# An antibody Fv against a Bacteroidales tRNA synthetase SAD domain, mutation by mutation

The target was a threonyl/alanyl tRNA synthetase SAD domain-containing protein from Bacteroidales, with the sequence: MGEKDYDPVMHTAEHLVNGTIARMLGCGRAFSTHIEKKKSKCDFRFPRNLTPEELERVEQTVNSQIAAKLGVRDELLSPDEAGARYSLERLPEGAESVRIVHIGDYDACPCIGSHVTNTAEIPPVSIISSDCTDGVLRVRFKFRKN

The binder was an antibody Fv, numbered sequentially along each chain, and it started as: VH: QVQLVQSGAEVKKPGSSVKVSCKASGGFDIGFSLSWVRQAPGQGLEWMGWINVFVGITNYAQKFQGRVIITADESSNTAYMELNSLKSEDTAVYYCAKLPSLSFPFYPPKDDDDSAIWGQGTMVTVSS VL: DIVLTQTPLSLPVSLGDQASISCRSSQSPLESNGNSYLHWYLQKPGQSPKLLIYKARYGASGVPDRFSGSGSGTDFTLKISRVEAEDLGVYFCSQEMLPGRYTFGAGTKLELK

In silico complex, binder last:
């Protein structure tokens, strides 16, 4: 259950999927994620399910960022520095620093776990399905088969 | 940076409708959202409504509910605000704007948290 | 709907004065992330509004250090430590409580005595 158990490739893919959906829907980042090596899911607060066309656009957008071969880097900021530059959520109490993981200029997210160093290391993603129950949109994804 | 370019000034009769356009010169990227805000001469700013252009979800101020329709055409990178049943008190400058938003808590702040982009405004005059 | 009450509505000053403008909200703009989604704009005659302060206390790009924002709960303040001629105009507070729902205060006109 700890962040050290996450596969760096899927963990970085999750940042792209999560950040893309949050950006496209305006719903904020997932409040719950389940990252596994073969299949992952993210839960968002959103009032309806996504259409097949909307899911396809999520997939295409994520894969375009992978194909753009974006550099992945981090930085450590004080909570005040991070708060000045980002809208932070759910910081641990008493944190003296915040690690921000950047995927090019496309995404920035507080995160402790391991990541790849470039999106070229990520296989194309397939968005498998989504459903929405009581304002919780669940989106499931995996790496595309070969 | 995105620029918002609005349609030109309009003169309308009471009871008619107006439709103001707002084109995003850099295009709509994913998750682009816009508000419409008006300002009567010598008065303050009045938020009318908002649209997420990707998913088409809208919110309207209670005062304008039933009279305002906000839409977007993604293929032309243009949003629209239509105000129906015009009255003389609807005489105002109408702005489209990308305002700071809760919707993007972890996006780089240059585009979402620490900036606002306003169109040049469209004067709509309602007179008999 | 959320109501923002600005005081004063008119604030006459001399150049070099400190100025203080209040905004009271009918519903706290504080979110679970610890940020208050209350913003300040300046509008000069014939211009669109320009963002000065976002999330109650952060200065927007290019905004001089003499502008500062503070507040908690429902009470928020914009301060100008030394008023300059380019600071004259109408100041509006604004609040977002839901994604894509906003309101504005009535404005405070900062003008020379």
């Amino acid at each position: 259950m700890g962040e050290k158990d996450y596969d760096p490739v899927m963990h970085t893919a999750e940042h792209l999927v999560n950040g893309t959906i949050a950006r496209m829907l305006g719903c904020g980042r997932a409040f719950s994620t389940h990252i596994e090596k073969k299949k992952s899911k993210c839960d968002f607060r959103f009032p309806r399910n996504l259409t097949p066309e909307e899911l396809e656009r999520v997939e295409q957008t994520v894969n375009s960022q992978i194909a753009a071969k974006l550099g992945v880097r981090d930085e450590l900021l004080s909570p005040d520095e991070a708060g000045a530059r980002y809208s932070l959520e759910r910081l641990p109490e008493g944190a003296e620093s915040v690690r921000i993981v950047h995927i090019g200029d496309y995404d920035a997210c507080p995160c402790i776990g391991s990541h790849v160093t470039n999106t070229a290391e990520i296989p194309p993603v397939s968005i498998i399905s989504s459903d929405c129950t009581d304002g919780v949109l669940r989106v499931r994804f995996k790496f595309r088969k070969n | 940076q995105v620029q918002l370019v609005q349609s030109g000034a309009e003169v309308k009769k009471p009871g008619s409708s107006v439709k103001v356009s707002c084109k995003a010169s850099g295009g709509f990227d994913i998750g682009f959202s816009l508000s419409w805000v008006r300002q009567a001469p010598g008065q303050g700013l009045e938020w009318m409504g908002w649209i997420n252009v990707f998913v088409g979800i809208t919110n309207y101020a209670q005062k304008f509910q039933g009279r305002v329709i906000i839409t977007a055409d993604e293929s032309s990178n243009t949003a629209y605000m239509e105000l129906n049943s015009l009255k003389s008190e609807d005489t105002a400058v109408y702005y489209c704007a990308k305002l700071p938003s809760l919707s993007f808590p972890f996006y780089p702040p240059k585009d979402d948290d620490d900036s606002a982009i306003w169109g040049q405004g469209t004067m709509v005059t309602v007179s008999s | 709907d959320i109501v923002l009450t600005q005081t004063p509505l008119s604030l006459p000053v001399s150049l070099g004065d400190q100025a203080s403008i209040s905004c009271r909200s009918s519903q706290s703009p504080l979110e679970s992330n610890g940020n208050s989604y209350l913003h300040w704009y300046l509008q000069k005659p014939g211009q669109s509004p320009k963002l000065l302060i976002y999330k109650a206390r952060y200065g927007a790009s290019g905004v001089p250090d003499r502008f500062s924002g503070s507040g908690s709960g429902t009470d928020f303040t914009l301060k100008i430590s030394r008023v300059e001629a380019e600071d004259l105009g109408v100041y509006f507070c604004s609040q977002e409580m839901l994604p894509g729902r906003y309101t504005f205060g009535a404005g405070t006109k900062l003008e020379l005595k």

Every structure here was predicted, and every verdict on binding was computed from the interfaces in those structures; nothing was measured.

## Heavy CDR-H3

The first variant carried the heavy-chain mutation P109S. In the starting design, which served as the first template, heavy Pro109 packed against target Arg85 and Tyr86. The variant was predicted to bind more weakly, so the template was kept. Heavy Ser109 held no lasting contact with the target. A small polar side chain probably could not replace the nonpolar surface that proline had offered.

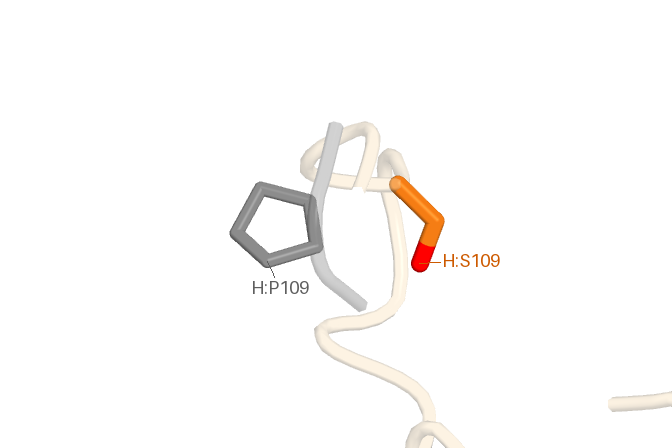
Heavy P109S, with the old side chain in gray and the new one in orange; no target residue, which would be blue, lies close enough to be drawn. Only one of the repeated predictions is pictured each time, with dashes for its possible hydrogen bonds; the text goes by what most predictions agree on, which may be fewer bonds.

Next came heavy F104P, in the same loop. Heavy Phe104 had lain against target Arg23. This variant was inferior to the template by the score and was set aside. Heavy Pro104 packed on target Gly28 instead. Proline is the more rigid residue, and that stiffness may have suited the loop poorly, though the contacts alone did not settle the matter.

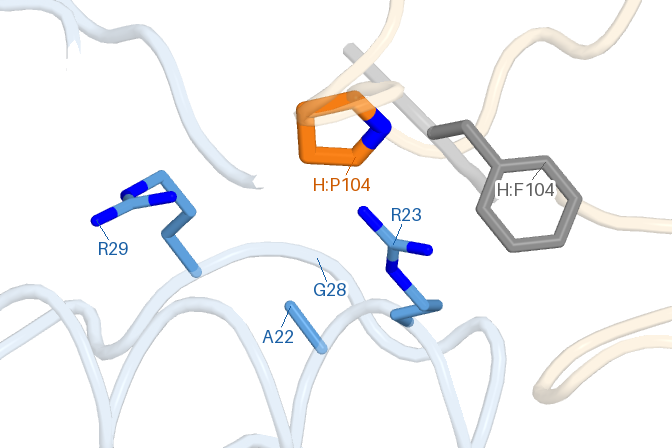
Heavy F104P, shown with target Ala22, Arg23, Gly28 and Arg29.

The mutation heavy Y107L followed. Heavy Tyr107 had made only light contact with target Tyr86. Again the variant was predicted to bind more weakly, and the template stood. Heavy Leu107 grazed more of the target, touching Arg23, Tyr86, Tyr106 and Ala108, while light Asn33 lost its packing on target Leu88. Leucine has neither an aromatic ring nor a hydroxyl, and these scattered touches apparently did not make up for them.

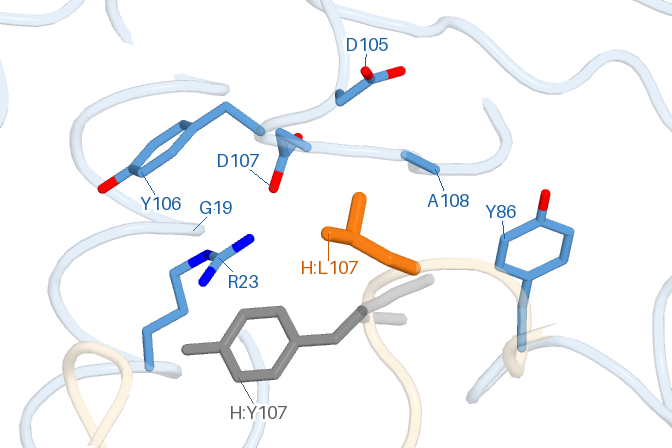
Heavy Y107L, shown near target Arg23, Tyr86, Tyr106 and Ala108, with Gly19, Asp105 and Asp107 also drawn.

## Light-chain framework, heavy CDR-H2 and the H3 loop

Attention moved to the light chain with Y54F. Light Tyr54, a framework residue, used its side chain to hydrogen-bond to the backbone of target Ala84. The variant came out inferior by the score, and the template was unchanged. Light Phe54 still packed on target Ala84, but the hydrogen bond was gone, as was the packing of light Asn33 on target Leu88. Losing the hydroxyl, the only group that separates the two residues, was the likeliest cause.

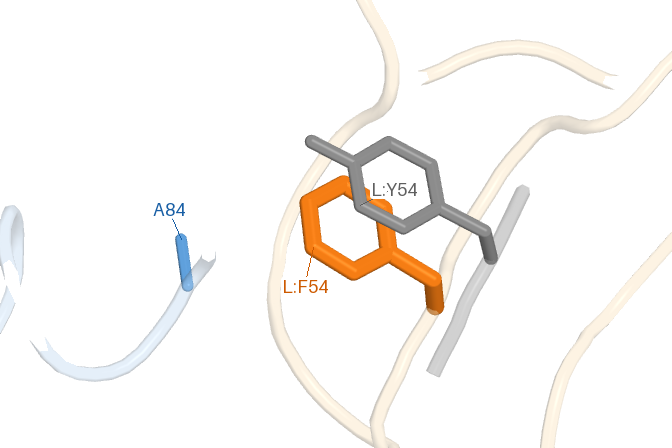
Light Y54F, shown against target Ala84.

In heavy CDR-H2, the mutation was V55F. Heavy Val55 had only brushed target Glu54. This variant was predicted to bind more tightly than the template and replaced it. Heavy Phe55 packed on target Met24, Leu25, Glu54 and Arg57. Heavy Ser103 also gained a hydrogen bond to the backbone of target Cys27, although light Asn33 lost its packing on target Leu88. A larger, aromatic side chain probably covered target surface that valine could not reach.

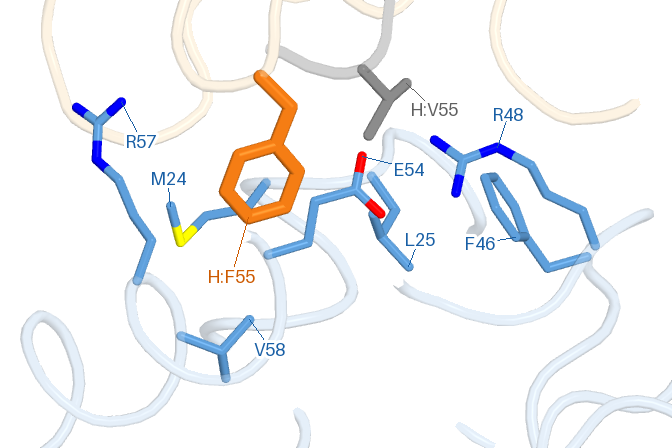
Heavy V55F, shown among target Met24, Leu25, Glu54 and Arg57, with Phe46, Arg48 and Val58 nearby.

With Phe55 in the template, heavy P105R was tried in CDR-H3. Heavy Pro105 shared a backbone-to-backbone hydrogen bond with target Ser87 and packed on target Asp107 and Ala108. The variant was far inferior by the score, and the template was retained. The whole predicted pose moved: heavy Arg105 merely skimmed target Arg29, and heavy Ser103 lost its contacts with target Gly26 and Cys27. A long, positively charged side chain was probably a poor substitute for compact proline, especially beside another arginine.

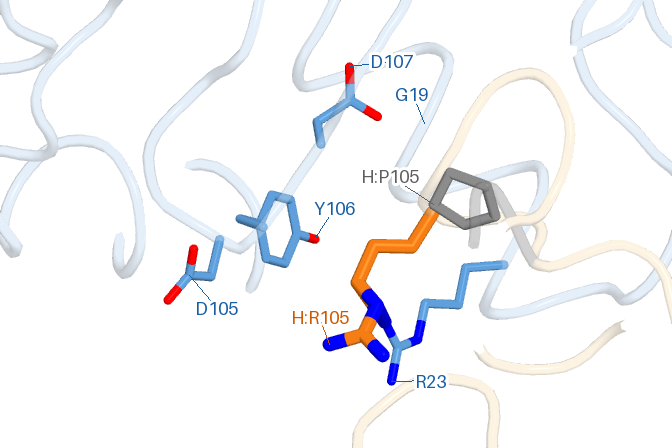
Heavy P105R, shown with target Arg23, Asp105, Tyr106 and Asp107, and Gly19 also drawn.

Heavy I57A returned to CDR-H2. Heavy Ile57 had made light contact with target Met24, Leu25, Phe46, Arg48 and Glu54. The variant was predicted to bind more weakly, so Ile57 stayed. Heavy Ala57 reached only target Met24. Several contacts appeared elsewhere, including heavy Phe55 on target Thr61 and light Asn33 on target Leu88, but they did not rescue the score. The likely cost was the nonpolar bulk that alanine lacks.

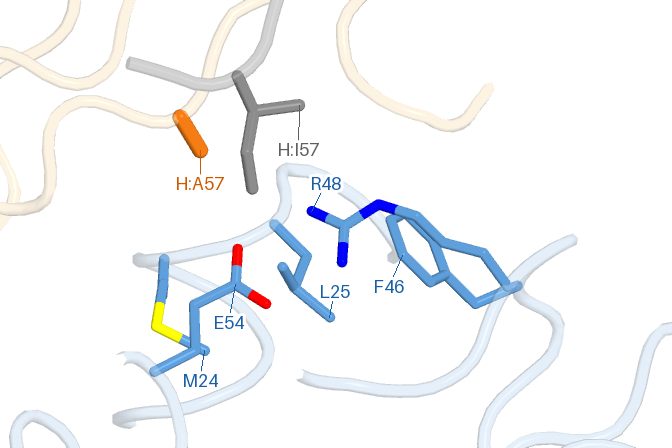
Heavy I57A, shown facing target Met24, Leu25, Phe46, Arg48 and Glu54.

Light Tyr54 was then changed again, by Y54R. In the template it both hydrogen-bonded to the backbone of target Ala84 and packed on that residue. The variant was predicted to bind much more weakly and was dropped. Light Arg54 kept a hydrogen bond to the same backbone but lost the packing. At a distance, heavy Ser103 lost its hydrogen bonds to the backbones of target Gly26 and Cys27, and heavy Phe106 shifted from target Asp105 to Arg23. Together with Y54F, this suggested that tyrosine's ring and hydroxyl both mattered.

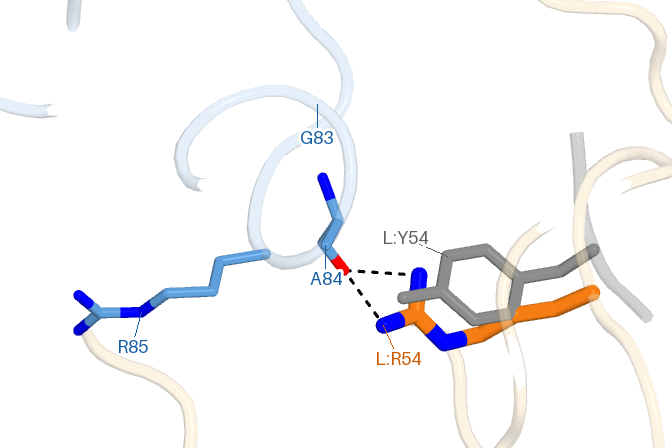
Light Y54R, shown beside target Gly83, Ala84 and Arg85.

## Heavy CDR-H3 and light CDR-L3

Heavy position 104 was revisited with F104Q. In the template, heavy Phe104 packed on target Arg23, and its backbone hydrogen-bonded to target Ser87. The variant was superior by the score and became the new template, now carrying both Phe55 and Gln104. The backbone hydrogen bond to target Ser87 remained, and heavy Pro105 took up packing on target Arg23, while heavy Ser103 lost its hydrogen bonds to the backbones of target Gly26 and Cys27. The contacts did not plainly explain the gain; a polar side chain may simply have been better suited to a spot where it had no firm partner.

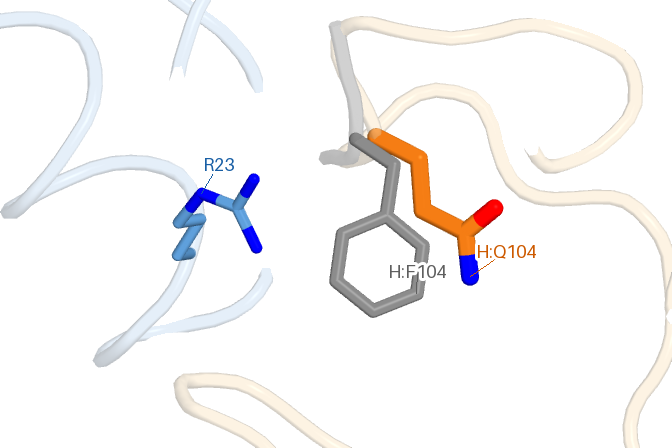
Heavy F104Q, shown beside target Arg23.

Heavy D113Y, also in CDR-H3, changed a residue with no lasting contact with the target. The variant was predicted to bind more weakly than the template, which was therefore kept. Heavy Tyr113 did pack on target Ala84 and Arg85, and light Asn33 gained a hydrogen bond to target Ser87. Yet heavy Ile30 lost its backbone hydrogen bond to target Arg23, heavy Pro105 its packing on that same arginine, and heavy Phe106 its packing on target Tyr86. The bulky tyrosine may have gained its own contacts at the expense of those.

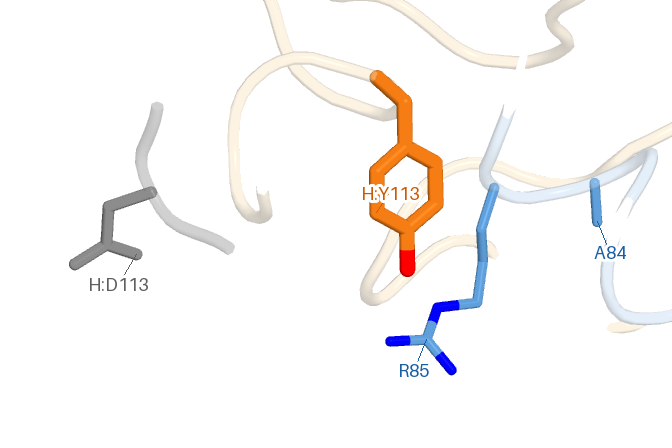
Heavy D113Y, shown against target Ala84 and Arg85.

In light CDR-L3, the mutation was L98F. Light Leu98 had no steady contact with the target. Even so, the variant was far inferior by the score, and the template remained in place. Light Phe98 did not touch the target either, but light Pro99 next to it lost its packing on target Cys27, and heavy Phe106 lost its packing on target Asp105. The larger ring may have disturbed its surroundings within the binder.

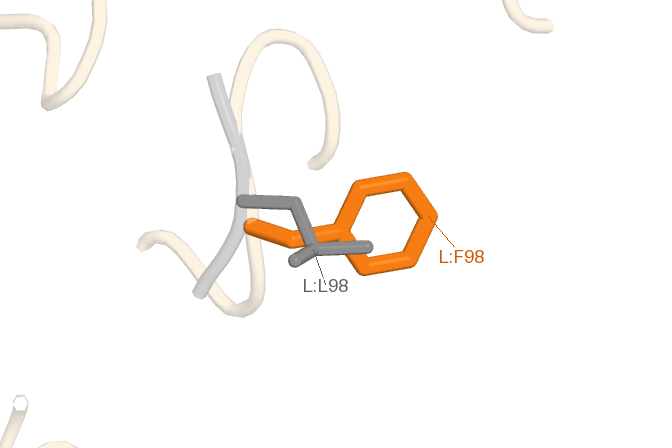
Light L98F, with no target residue close enough to be drawn.

Heavy F106I came next. Heavy Phe106 packed on target Tyr86, Asp105 and Ala108. The variant was predicted to bind much more weakly and was not carried forward. Heavy Ile106 packed only on target Tyr86. Isoleucine is smaller and not aromatic, which probably accounted for part of the drop.

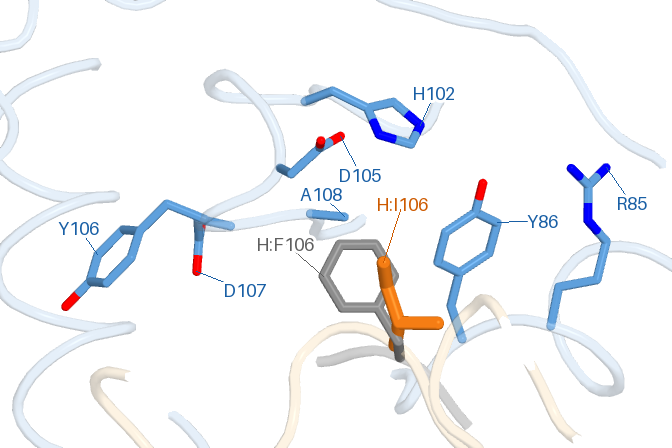
Heavy F106I, shown amid target Tyr86, Asp105 and Ala108, with Arg85, His102, Tyr106 and Asp107 also drawn.

At the neighboring position, the mutation was heavy Y107P. Heavy Tyr107 shared a backbone-to-backbone hydrogen bond with target Arg85 and packed on target Tyr86. By the score this variant was far inferior, and Tyr107 was kept. Heavy Pro107 packed on target Asp105, but the backbone hydrogen bond vanished. Heavy Lys110 lost its salt bridge with target Asp105, and heavy Phe106 moved from target Tyr86 to Arg23. Proline's restricted backbone was a plausible cause, along with the missing aromatic ring.

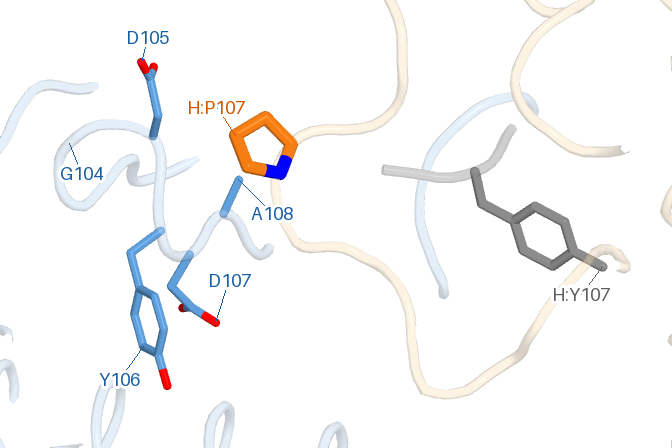
Heavy Y107P, shown beside target Asp105, with Gly104, Tyr106, Asp107 and Ala108 nearby.

Light P99T tested CDR-L3 once more. Light Pro99 packed on target Cys27. The variant was predicted to bind more weakly, leaving the template as it was. This happened although light Thr99 formed a backbone-to-backbone hydrogen bond with target Gly26 and packed on target Phe46, and heavy Asn52 gained a hydrogen bond to the backbone of target Met24. The contacts did not account for the result.

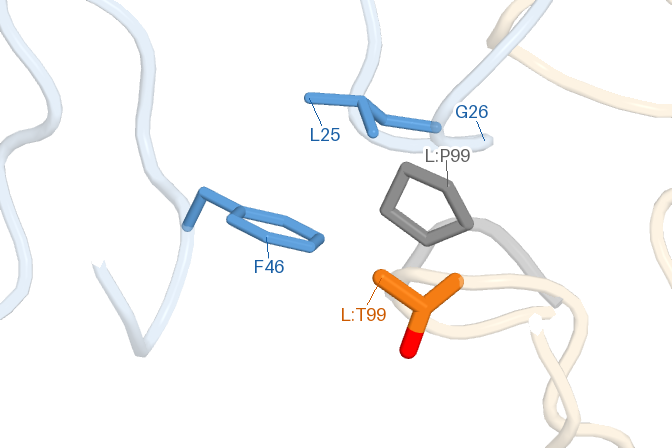
Light P99T, shown near target Leu25, Gly26 and Phe46.

## Heavy CDR-H1, CDR-H3 and light CDR-L2

In CDR-H1, the mutation was heavy I30Y. Heavy Ile30 packed on target Arg23, Thr61 and Tyr106, and its backbone hydrogen-bonded to target Arg23. The variant was predicted to bind much more weakly, and Ile30 was retained. Heavy Tyr30 packed on the same three residues but lost the backbone hydrogen bond. Around it, heavy Trp50 lost its packing on target Gly26, and heavy Asn52 hydrogen-bonded to the backbone of target Met24 instead of Arg23. The larger side chain may have pushed its neighbors out of place.

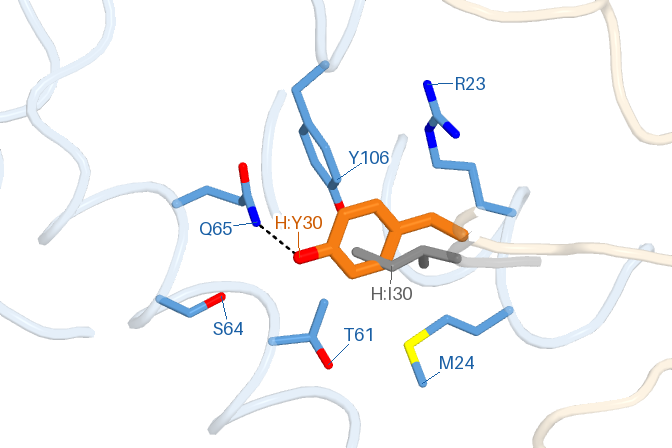
Heavy I30Y, shown against target Arg23, Thr61 and Tyr106, with Met24, Ser64 and Gln65 also drawn.

Heavy F106K put a charged residue where Phe106 packed on target Tyr86, Asp105 and Ala108. The variant was about level with the template by the score, so the template was not replaced. Heavy Lys106 packed only on target Tyr86, and heavy Lys110 lost its salt bridge with target Asp105. In return, heavy Ser103 gained hydrogen bonds to the backbones of target Gly26, Cys27 and Gly28. Those gains may have offset the losses, something F106I had not shown.

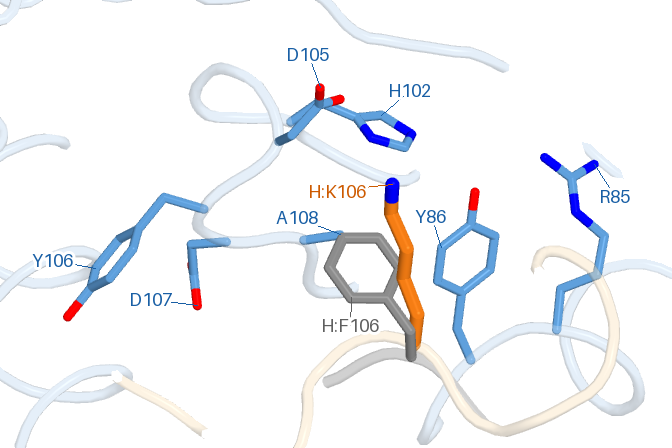
Heavy F106K, shown amid target Tyr86, Asp105 and Ala108, with Arg85, His102, Tyr106 and Asp107 also drawn.

Light Y58F altered CDR-L2, where light Tyr58 packed on target Gly83 and Ala84. The variant was far inferior by the score, and Tyr58 stayed. Light Phe58 packed on the same two residues, yet the predicted pose shifted: heavy Phe54 lost its backbone hydrogen bond to target Arg57, and heavy Phe106 its packing on target Tyr86. Only a hydroxyl had been removed, and the local contacts did not show why it mattered so much.

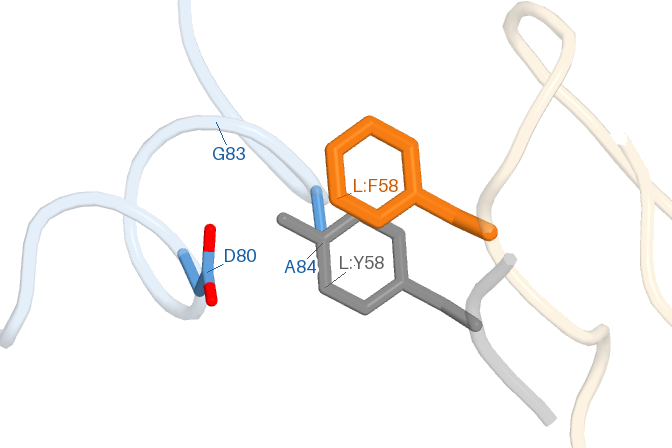
Light Y58F, shown against target Gly83 and Ala84, with Asp80 nearby.

The best design overall was therefore the start plus heavy V55F and F104Q, and it was predicted to bind far more tightly than the start: VH: QVQLVQSGAEVKKPGSSVKVSCKASGGFDIGFSLSWVRQAPGQGLEWMGWINVFFGITNYAQKFQGRVIITADESSNTAYMELNSLKSEDTAVYYCAKLPSLSQPFYPPKDDDDSAIWGQGTMVTVSS VL: DIVLTQTPLSLPVSLGDQASISCRSSQSPLESNGNSYLHWYLQKPGQSPKLLIYKARYGASGVPDRFSGSGSGTDFTLKISRVEAEDLGVYFCSQEMLPGRYTFGAGTKLELK

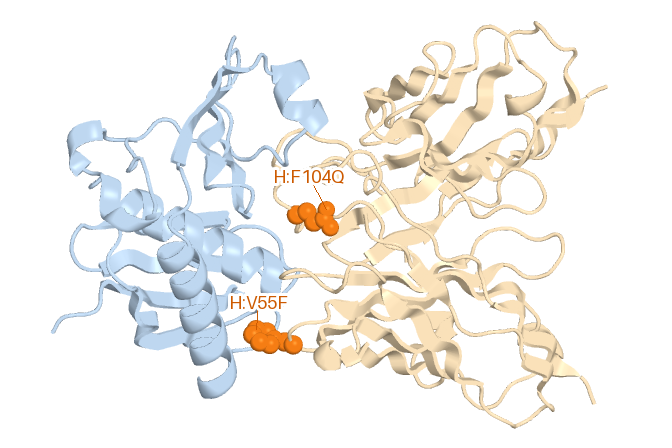
The whole final complex, with the target in pale blue, the binder in pale orange and the side chains changed by V55F and F104Q as orange spheres.

## What this target wants from a binder

The predictions favored nonpolar bulk in heavy CDR-H2. Phenylalanine at 55 outdid valine over target Met24, Leu25, Glu54 and Arg57, and isoleucine at 57 outdid alanine. In CDR-H1, isoleucine at 30 was preferred to a larger tyrosine.

Heavy CDR-H3 called for particular shapes. Proline was favored at 105 and 109, against target Ser87 and the Arg85–Tyr86 stretch, and tyrosine at 107. At 106, phenylalanine clearly beat isoleucine but only matched lysine, so an aromatic ring there was not strictly required. Glutamine was favored at 104, for reasons that stayed uncertain.

On the light chain, tyrosine was favored at 54 and 58, beside target Gly83 and Ala84, and even the loss of a hydroxyl was costly. Leucine at 98 and proline at 99 were also best left alone.

The predictions advised against arginine at heavy 105, proline at heavy 104 or 107, and extra aromatic bulk at heavy 30, heavy 113 or light 98. They also showed that new contacts at a mutated residue did not guarantee a better score when contacts elsewhere were lost.